The target is NAD(P)H:quinone oxidoreductase from Pseudoalteromonas.

Target sequence: MSLNIVVLYHSSHGSVEAMAHEIAESIEQQGATALLRTFVKRQAHDIVISKDDLIHCDGLAFGTPTRFGMMASQAKSFWETTSDLWLKGQLIDKPACVFSSSSSMHGGNEATLLNLSLPLLHHGMMLLGVPYDVPELLSTETGGTPYGATHVAGTNNSNVLSKDEMKICHSVGKRLAQIASKLQ

Starting minibinder sequence: SKEEEARDAAATAEAREELKEAIKQLKKVLASPGNSKDKKDEIIELKRLIKLKKFALREYKRRKEARQ

All structures and binding outcomes here are computed predictions, not measurements.

The first mutant, E18H+L52E, is predicted to be strongly destabilizing for binding relative to the template, the best design so far and at present the starting sequence. In the template, binder Glu18 on helix 1 rests against target Ala44, while Leu52 on helix 2 lies against target Glu17, His21 and His45. The mutant cannot be placed on the target with confidence. A new carboxylate near target Glu17 may be repelled, but neither swap is tested alone.

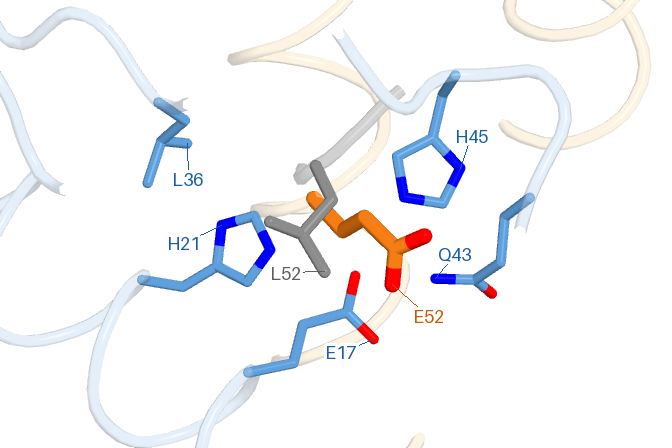
L52E with target Glu17, His21, Leu36, Gln43 and His45, showing the old side chain in gray, the new one in orange and target residues in blue. Each close-up shows one of several predicted models, with close polar atoms joined by dashes; only those that persist from model to model count as bonds in the text.

The E18R mutant is predicted to bind the target far more weakly. Arginine only grazes the target's loop residue Ala44, and binder Tyr60 loses its contact with target Ile47. The longer, oppositely charged side chain may disturb how both helices meet this loop.

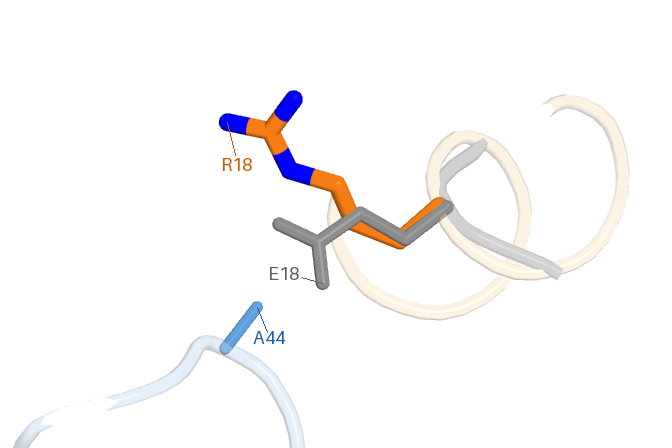
E18R beside target Ala44.

Mutant R58Y shows a large loss in predicted affinity. Arg58, on binder helix 2, forms a salt bridge with Glu28 on a target helix, whereas tyrosine finds no lasting partner. This suggests that a positive charge facing Glu28 matters.

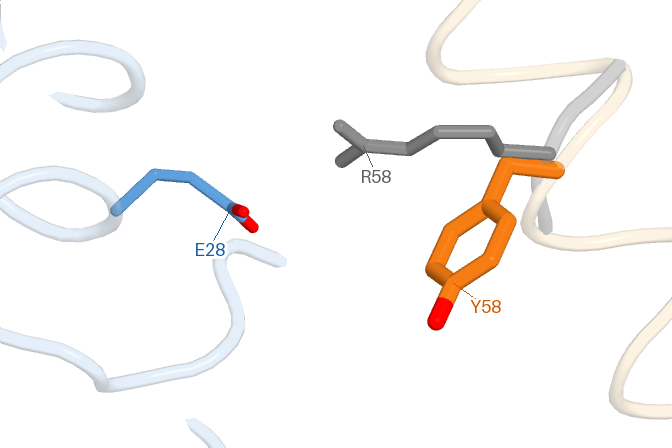
R58Y beside target Glu28.

For A56L, the computed verdict is strongly destabilizing for binding. Leucine lies against target His45, as alanine does, but binder Lys53 stops packing on that histidine and binder Glu14 leaves target Ala44. New contacts do not compensate: binder Tyr60 hydrogen-bonds to the His45 backbone, and binder Arg62 reaches target Glu28 and Thr33. The added bulk on helix 2 probably shifts the binder's seating.

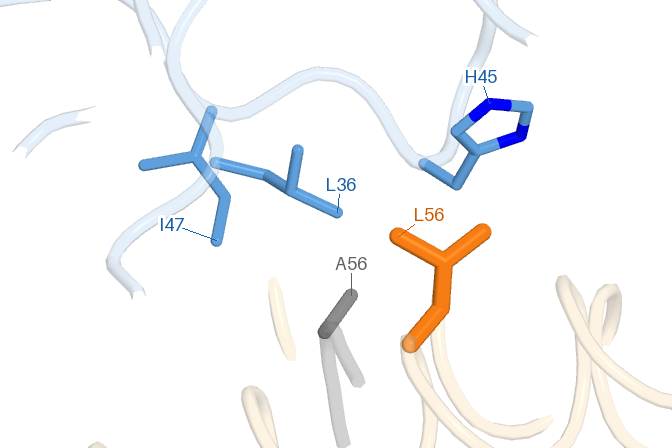
A56L with target Leu36, His45 and Ile47.

The E14W+E18I mutant is expected to bind much more weakly. Both helix 1 glutamates touch target Ala44 in the template, and with hydrophobic residues in their place no reliable binding geometry emerges. The contacts therefore cannot show which swap is responsible.

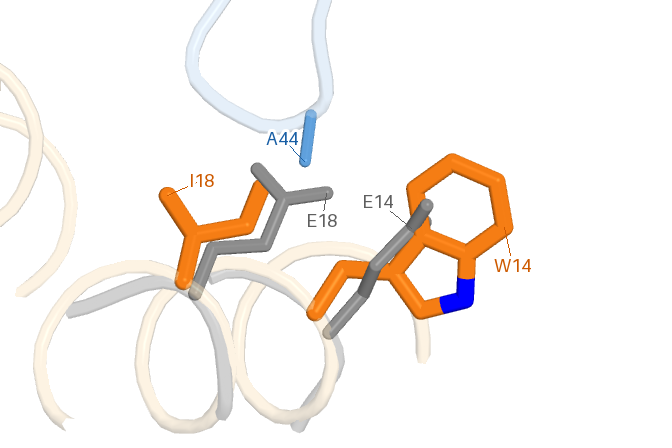
E14W+E18I near target Ala44, with the mutant laid onto the template's pose.

Mutant E18D brings a loss in predicted affinity, though a smaller one than E18R. Aspartate keeps the charge but is one methylene shorter, and it scarcely reaches target Ala44. In this template, negative charge alone seems insufficient at position 18.

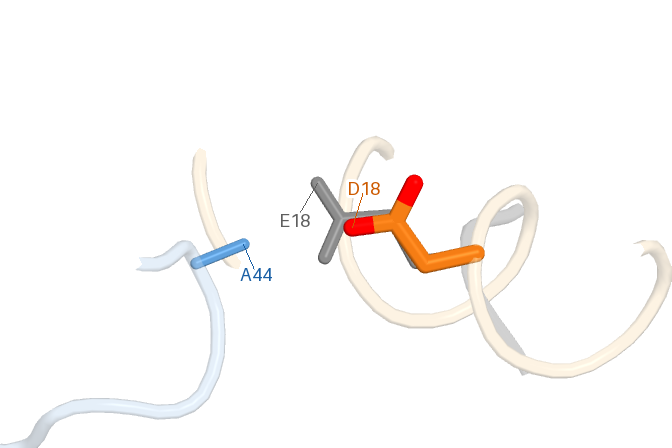
E18D beside target Ala44.

The F55R swap is modelled as stabilizing for binding. Phe55, on helix 2, lies across target His21, Ala24, Glu28 and Leu36. Arginine keeps the Leu36 contact, forms salt bridges with target Glu25 and Glu28, and hydrogen-bonds to the backbone of target Ala34, while binder Arg58 gives up its own bridge to Glu28. An aliphatic stem with a charged tip plausibly suits this site, where an acidic helix adjoins a strand bearing nonpolar side chains. The F55R mutant becomes the template.

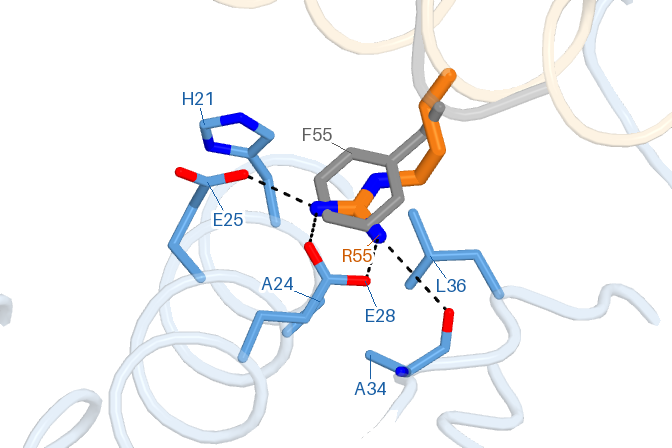
F55R with target His21, Ala24, Glu25, Glu28, Ala34 and Leu36.

The R55K+Y60P mutant is predicted to bind far more weakly than this new template. There, Arg55 makes the network just described, and binder Tyr60 hydrogen-bonds to target Lys41 and leans on Ile47. The mutant yields no trustworthy complex. Proline lacks both the phenol group and a backbone amide hydrogen, so it could cost those contacts and distort helix 2, although this pair does not isolate its effect.

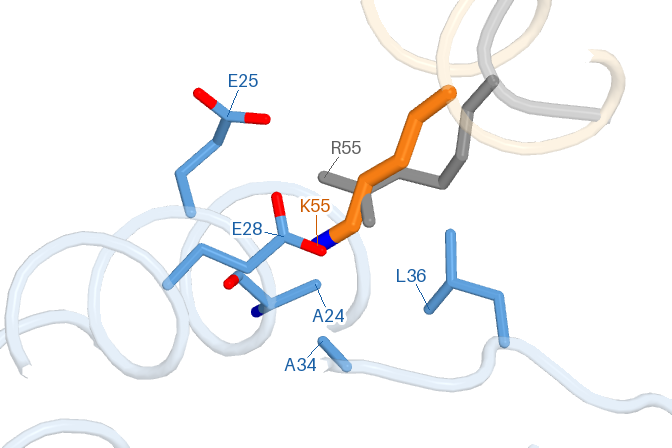
R55K with target Ala24, Glu25, Glu28, Ala34 and Leu36, the mutant laid onto the template's pose.

Mutant K53R+R55F suffers a large loss in computed affinity. Arg53 still touches target His45 but lacks the hydrogen bond that lysine makes to it. Phe55 packs against target Ala24, Glu28, Ala34 and Leu36 without arginine's polar bonds. Binder Arg58 regains its bridge to Glu28 and binder Ile44 meets target Val160, but binder Ala15, Glu45 and Arg48 lose target Ala44, Val160 and Glu22, respectively. Giving up polar bonds at both swapped positions may account for the drop.

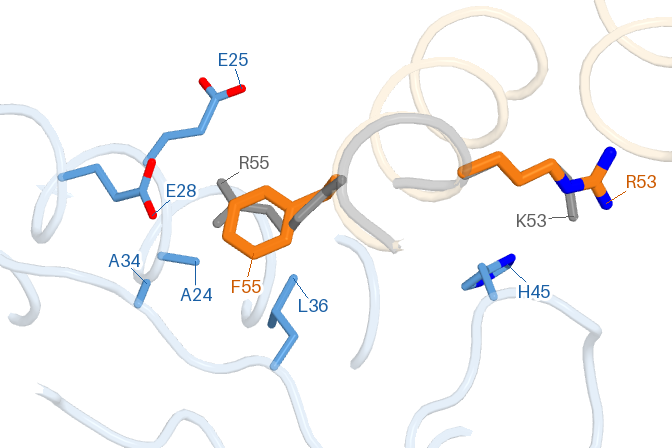
K53R+R55F with target Ala24, Glu25, Glu28, Ala34, Leu36 and His45.

For A15V+E17K, the predicted verdict is stabilizing for binding. On helix 1, Ala15 touches only target Ala44, whereas the larger valine reaches His45 as well. Binder position 17 has no persistent target contact as either glutamate or lysine. Fuller packing against the loop is a reasonable explanation, but an indirect effect of the charge reversal cannot be excluded. Both swaps join F55R in the template.

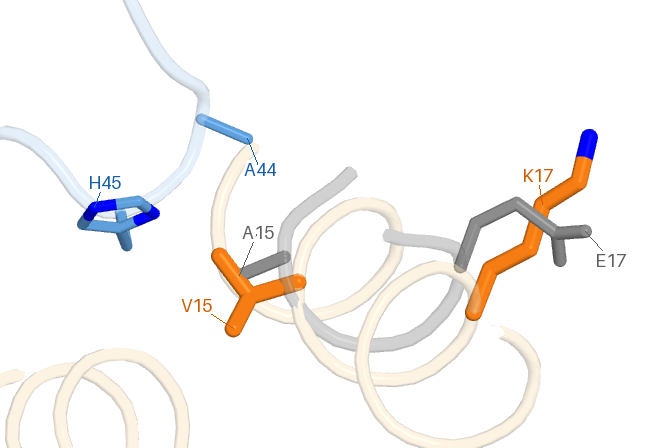
A15V+E17K with target Ala44 and His45.

The R62K mutant is expected to bind about as well as the template. Arg62, late in helix 2, merely brushes target Leu35, and lysine makes no stable contact, so there appears to be little to lose. The swap is not kept.

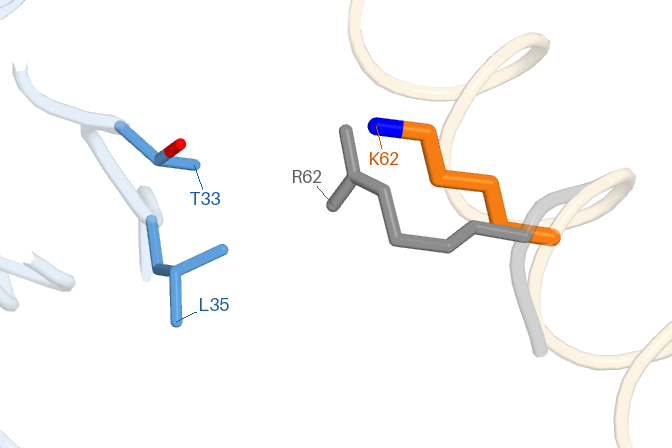
R62K near target Thr33 and Leu35.

Mutant A11N shows essentially no change in predicted affinity. This helix 1 position trades a glancing contact with target Ala44 for an equally faint one with target Lys41, as might be expected at the rim of an interface. The template keeps alanine.

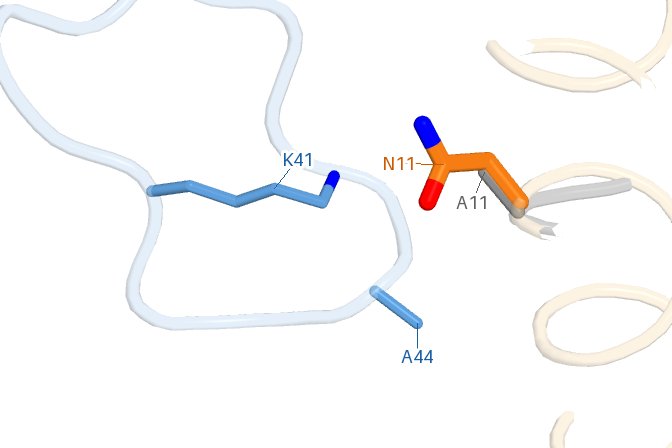
A11N near target Lys41 and Ala44.

The L52H+R63A pair is computed to be destabilizing for binding. Leu52 in this template packs against target Glu17. Histidine retains that contact, adds target Leu36 and His45, and hydrogen-bonds to target Tyr9, while Ala63 loses arginine's faint contact with target Ile47. These contacts do not explain the decline. Partly burying a polar ring may cost more than it returns, but the two swaps are not separated.

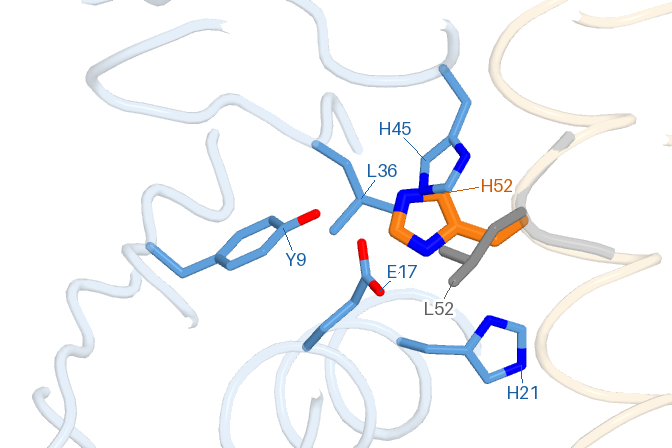
L52H with target Tyr9, Glu17, His21, Leu36 and His45.

All told, the single R55K mutant is predicted to bind much as the template does. Lysine lacks the bridge to target Glu25 but preserves the Glu28 bridge, the Ala34 backbone hydrogen bond and the Leu36 packing, and it also packs against Ala34. The Glu25 bridge thus seems dispensable, and proline becomes the likelier cause of the R55K+Y60P result, although the templates differ. Arg55 stays.

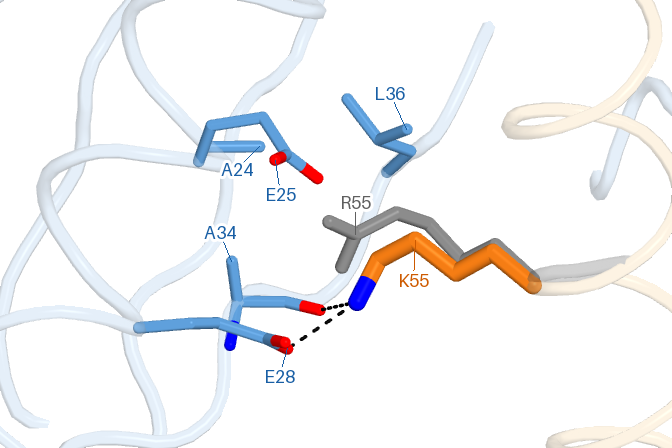
R55K with target Ala24, Glu25, Glu28, Ala34 and Leu36.

Mutant L52K gives a large loss in modelled affinity. Lysine adds a salt bridge to target Glu17, leucine's packing partner, and touches target His21 and His45. Elsewhere, binder Lys51 bridges to target Glu25 and binder Arg63 meets target Ile47. However, binder Arg48 and Lys51 both come away from His21, and binder Asp41 leaves target Val160. The new ion pairs apparently fail to repay the lost packing and the cost of taking a charge out of water.

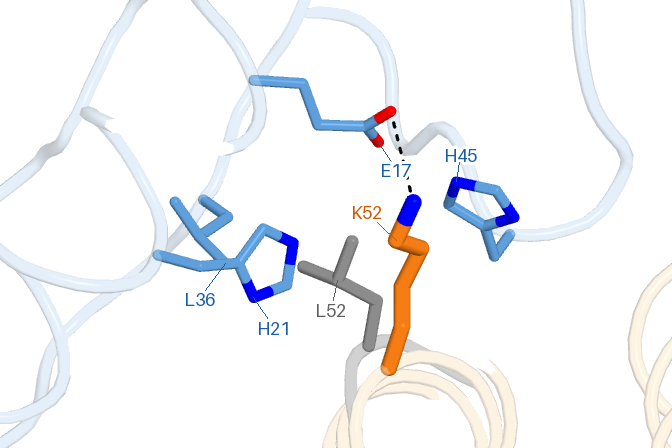
L52K with target Glu17, His21, Leu36 and His45.

For K53S+R55F, the computed verdict is roughly neutral for binding. Serine hardly reaches target His45, and phenylalanine again replaces the polar bonds of Arg55 with packing. Binder Val15 also leaves His45, and Tyr60 loses its bond to target Lys41. In return, binder Glu18 hydrogen-bonds to His45 and settles against target Ala44, and Leu52 packs against His45. The substitute hydrogen bond may explain why this pair is tolerated when K53R+R55F, on an earlier template, is not. Neither swap is kept.

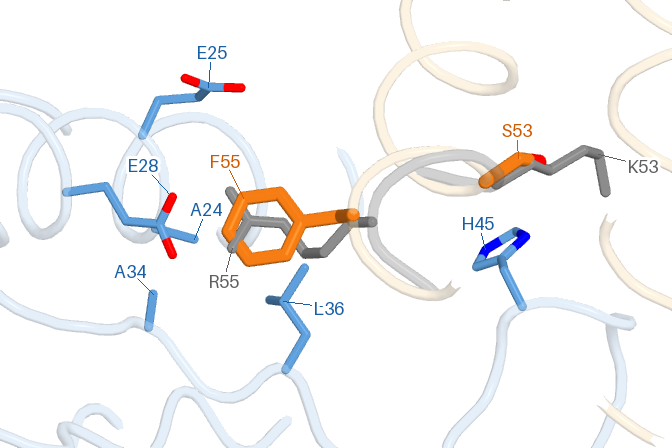
K53S+R55F with target Ala24, Glu25, Glu28, Ala34, Leu36 and His45.

The K51L+Y60V mutant is predicted to bind more weakly. Leu51 maintains lysine's packing against target His21, but Val60 loses both the hydrogen bond to target Lys41 and the contact with Ile47. Binder Arg63 also comes near the like-charged target Arg37. The shortened side chain at position 60 is the more evident suspect, though it is not tested alone.

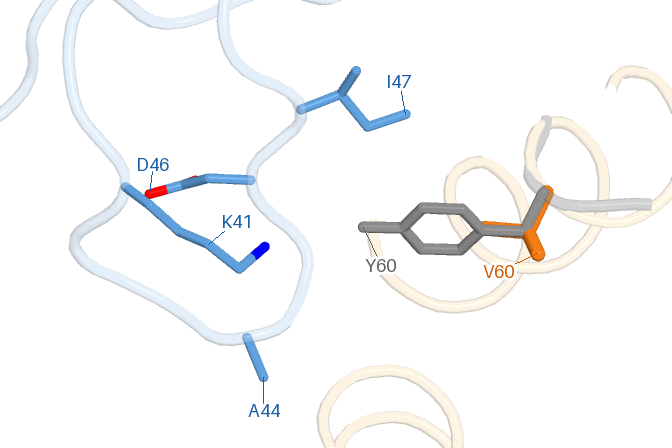
Y60V with target Lys41, Ala44, Asp46 and Ile47.

Mutant E18L+E45L leaves predicted affinity about unchanged and is not adopted. In this template, position 18 only skims target Ala44 with either side chain, while binder Leu45 loses glutamate's contact with target Val160. Binder Leu52 gains target His45 as Val15 loses it, Tyr60 parts from target Lys41 and Ile47, and Arg63 nears target Arg37. The contacts do not explain why these losses cost so little, and they caution against treating the Tyr60 interactions as essential.

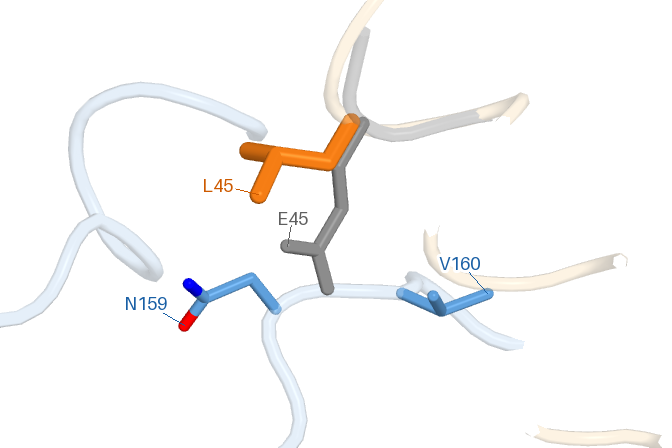
E45L near target Asn159 and Val160.

The best design overall is A15V+E17K+F55R, which has a confidently modelled interface and is predicted to bind far better than the starting minibinder.

Final sequence: SKEEEARDAAATAEVRKELKEAIKQLKKVLASPGNSKDKKDEIIELKRLIKLKKRALREYKRRKEARQ

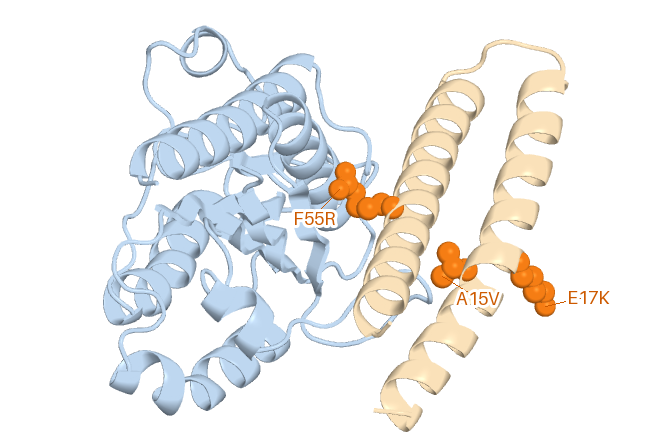
The final complex, with the target in pale blue, the binder in pale orange and the side chains of A15V+E17K+F55R as orange spheres.

Against this target, the predictions favor a binder whose helix 2 carries most of the interface. Position 55 is best served by a long cation, arginine or lysine, that pairs with target Glu28, bonds to the Ala34 backbone and lies against Leu36. Nearby, the favored design sets an uncharged Leu52 against target Glu17, lays Arg48 and Lys51 against target His21, and pairs Glu59 with target Arg37. Binder Asp41, Ile44 and Glu45 cover target Val160.

At the target loop from Lys41 to Ile47, the predictions favor a close fit: a small residue at binder position 56, a hydrogen-bond partner such as Lys53 for target His45, and probably tyrosine at 60. Helix 1 contributes valine at 15, whose predicted benefit is seen only together with Lys17. Binder positions 11 and 62 tolerate the swaps tried.

The predictions argue against charged or polar residues at 52, leucine's bulk at 56, proline within helix 2, and removing Arg58 while it is the only cation paired with target Glu28. Arginine or aspartate at 18 is also disfavored, at least in the starting design. Added contacts alone are a poor guide, since several mutants gain a salt bridge or hydrogen bond and still lose predicted affinity.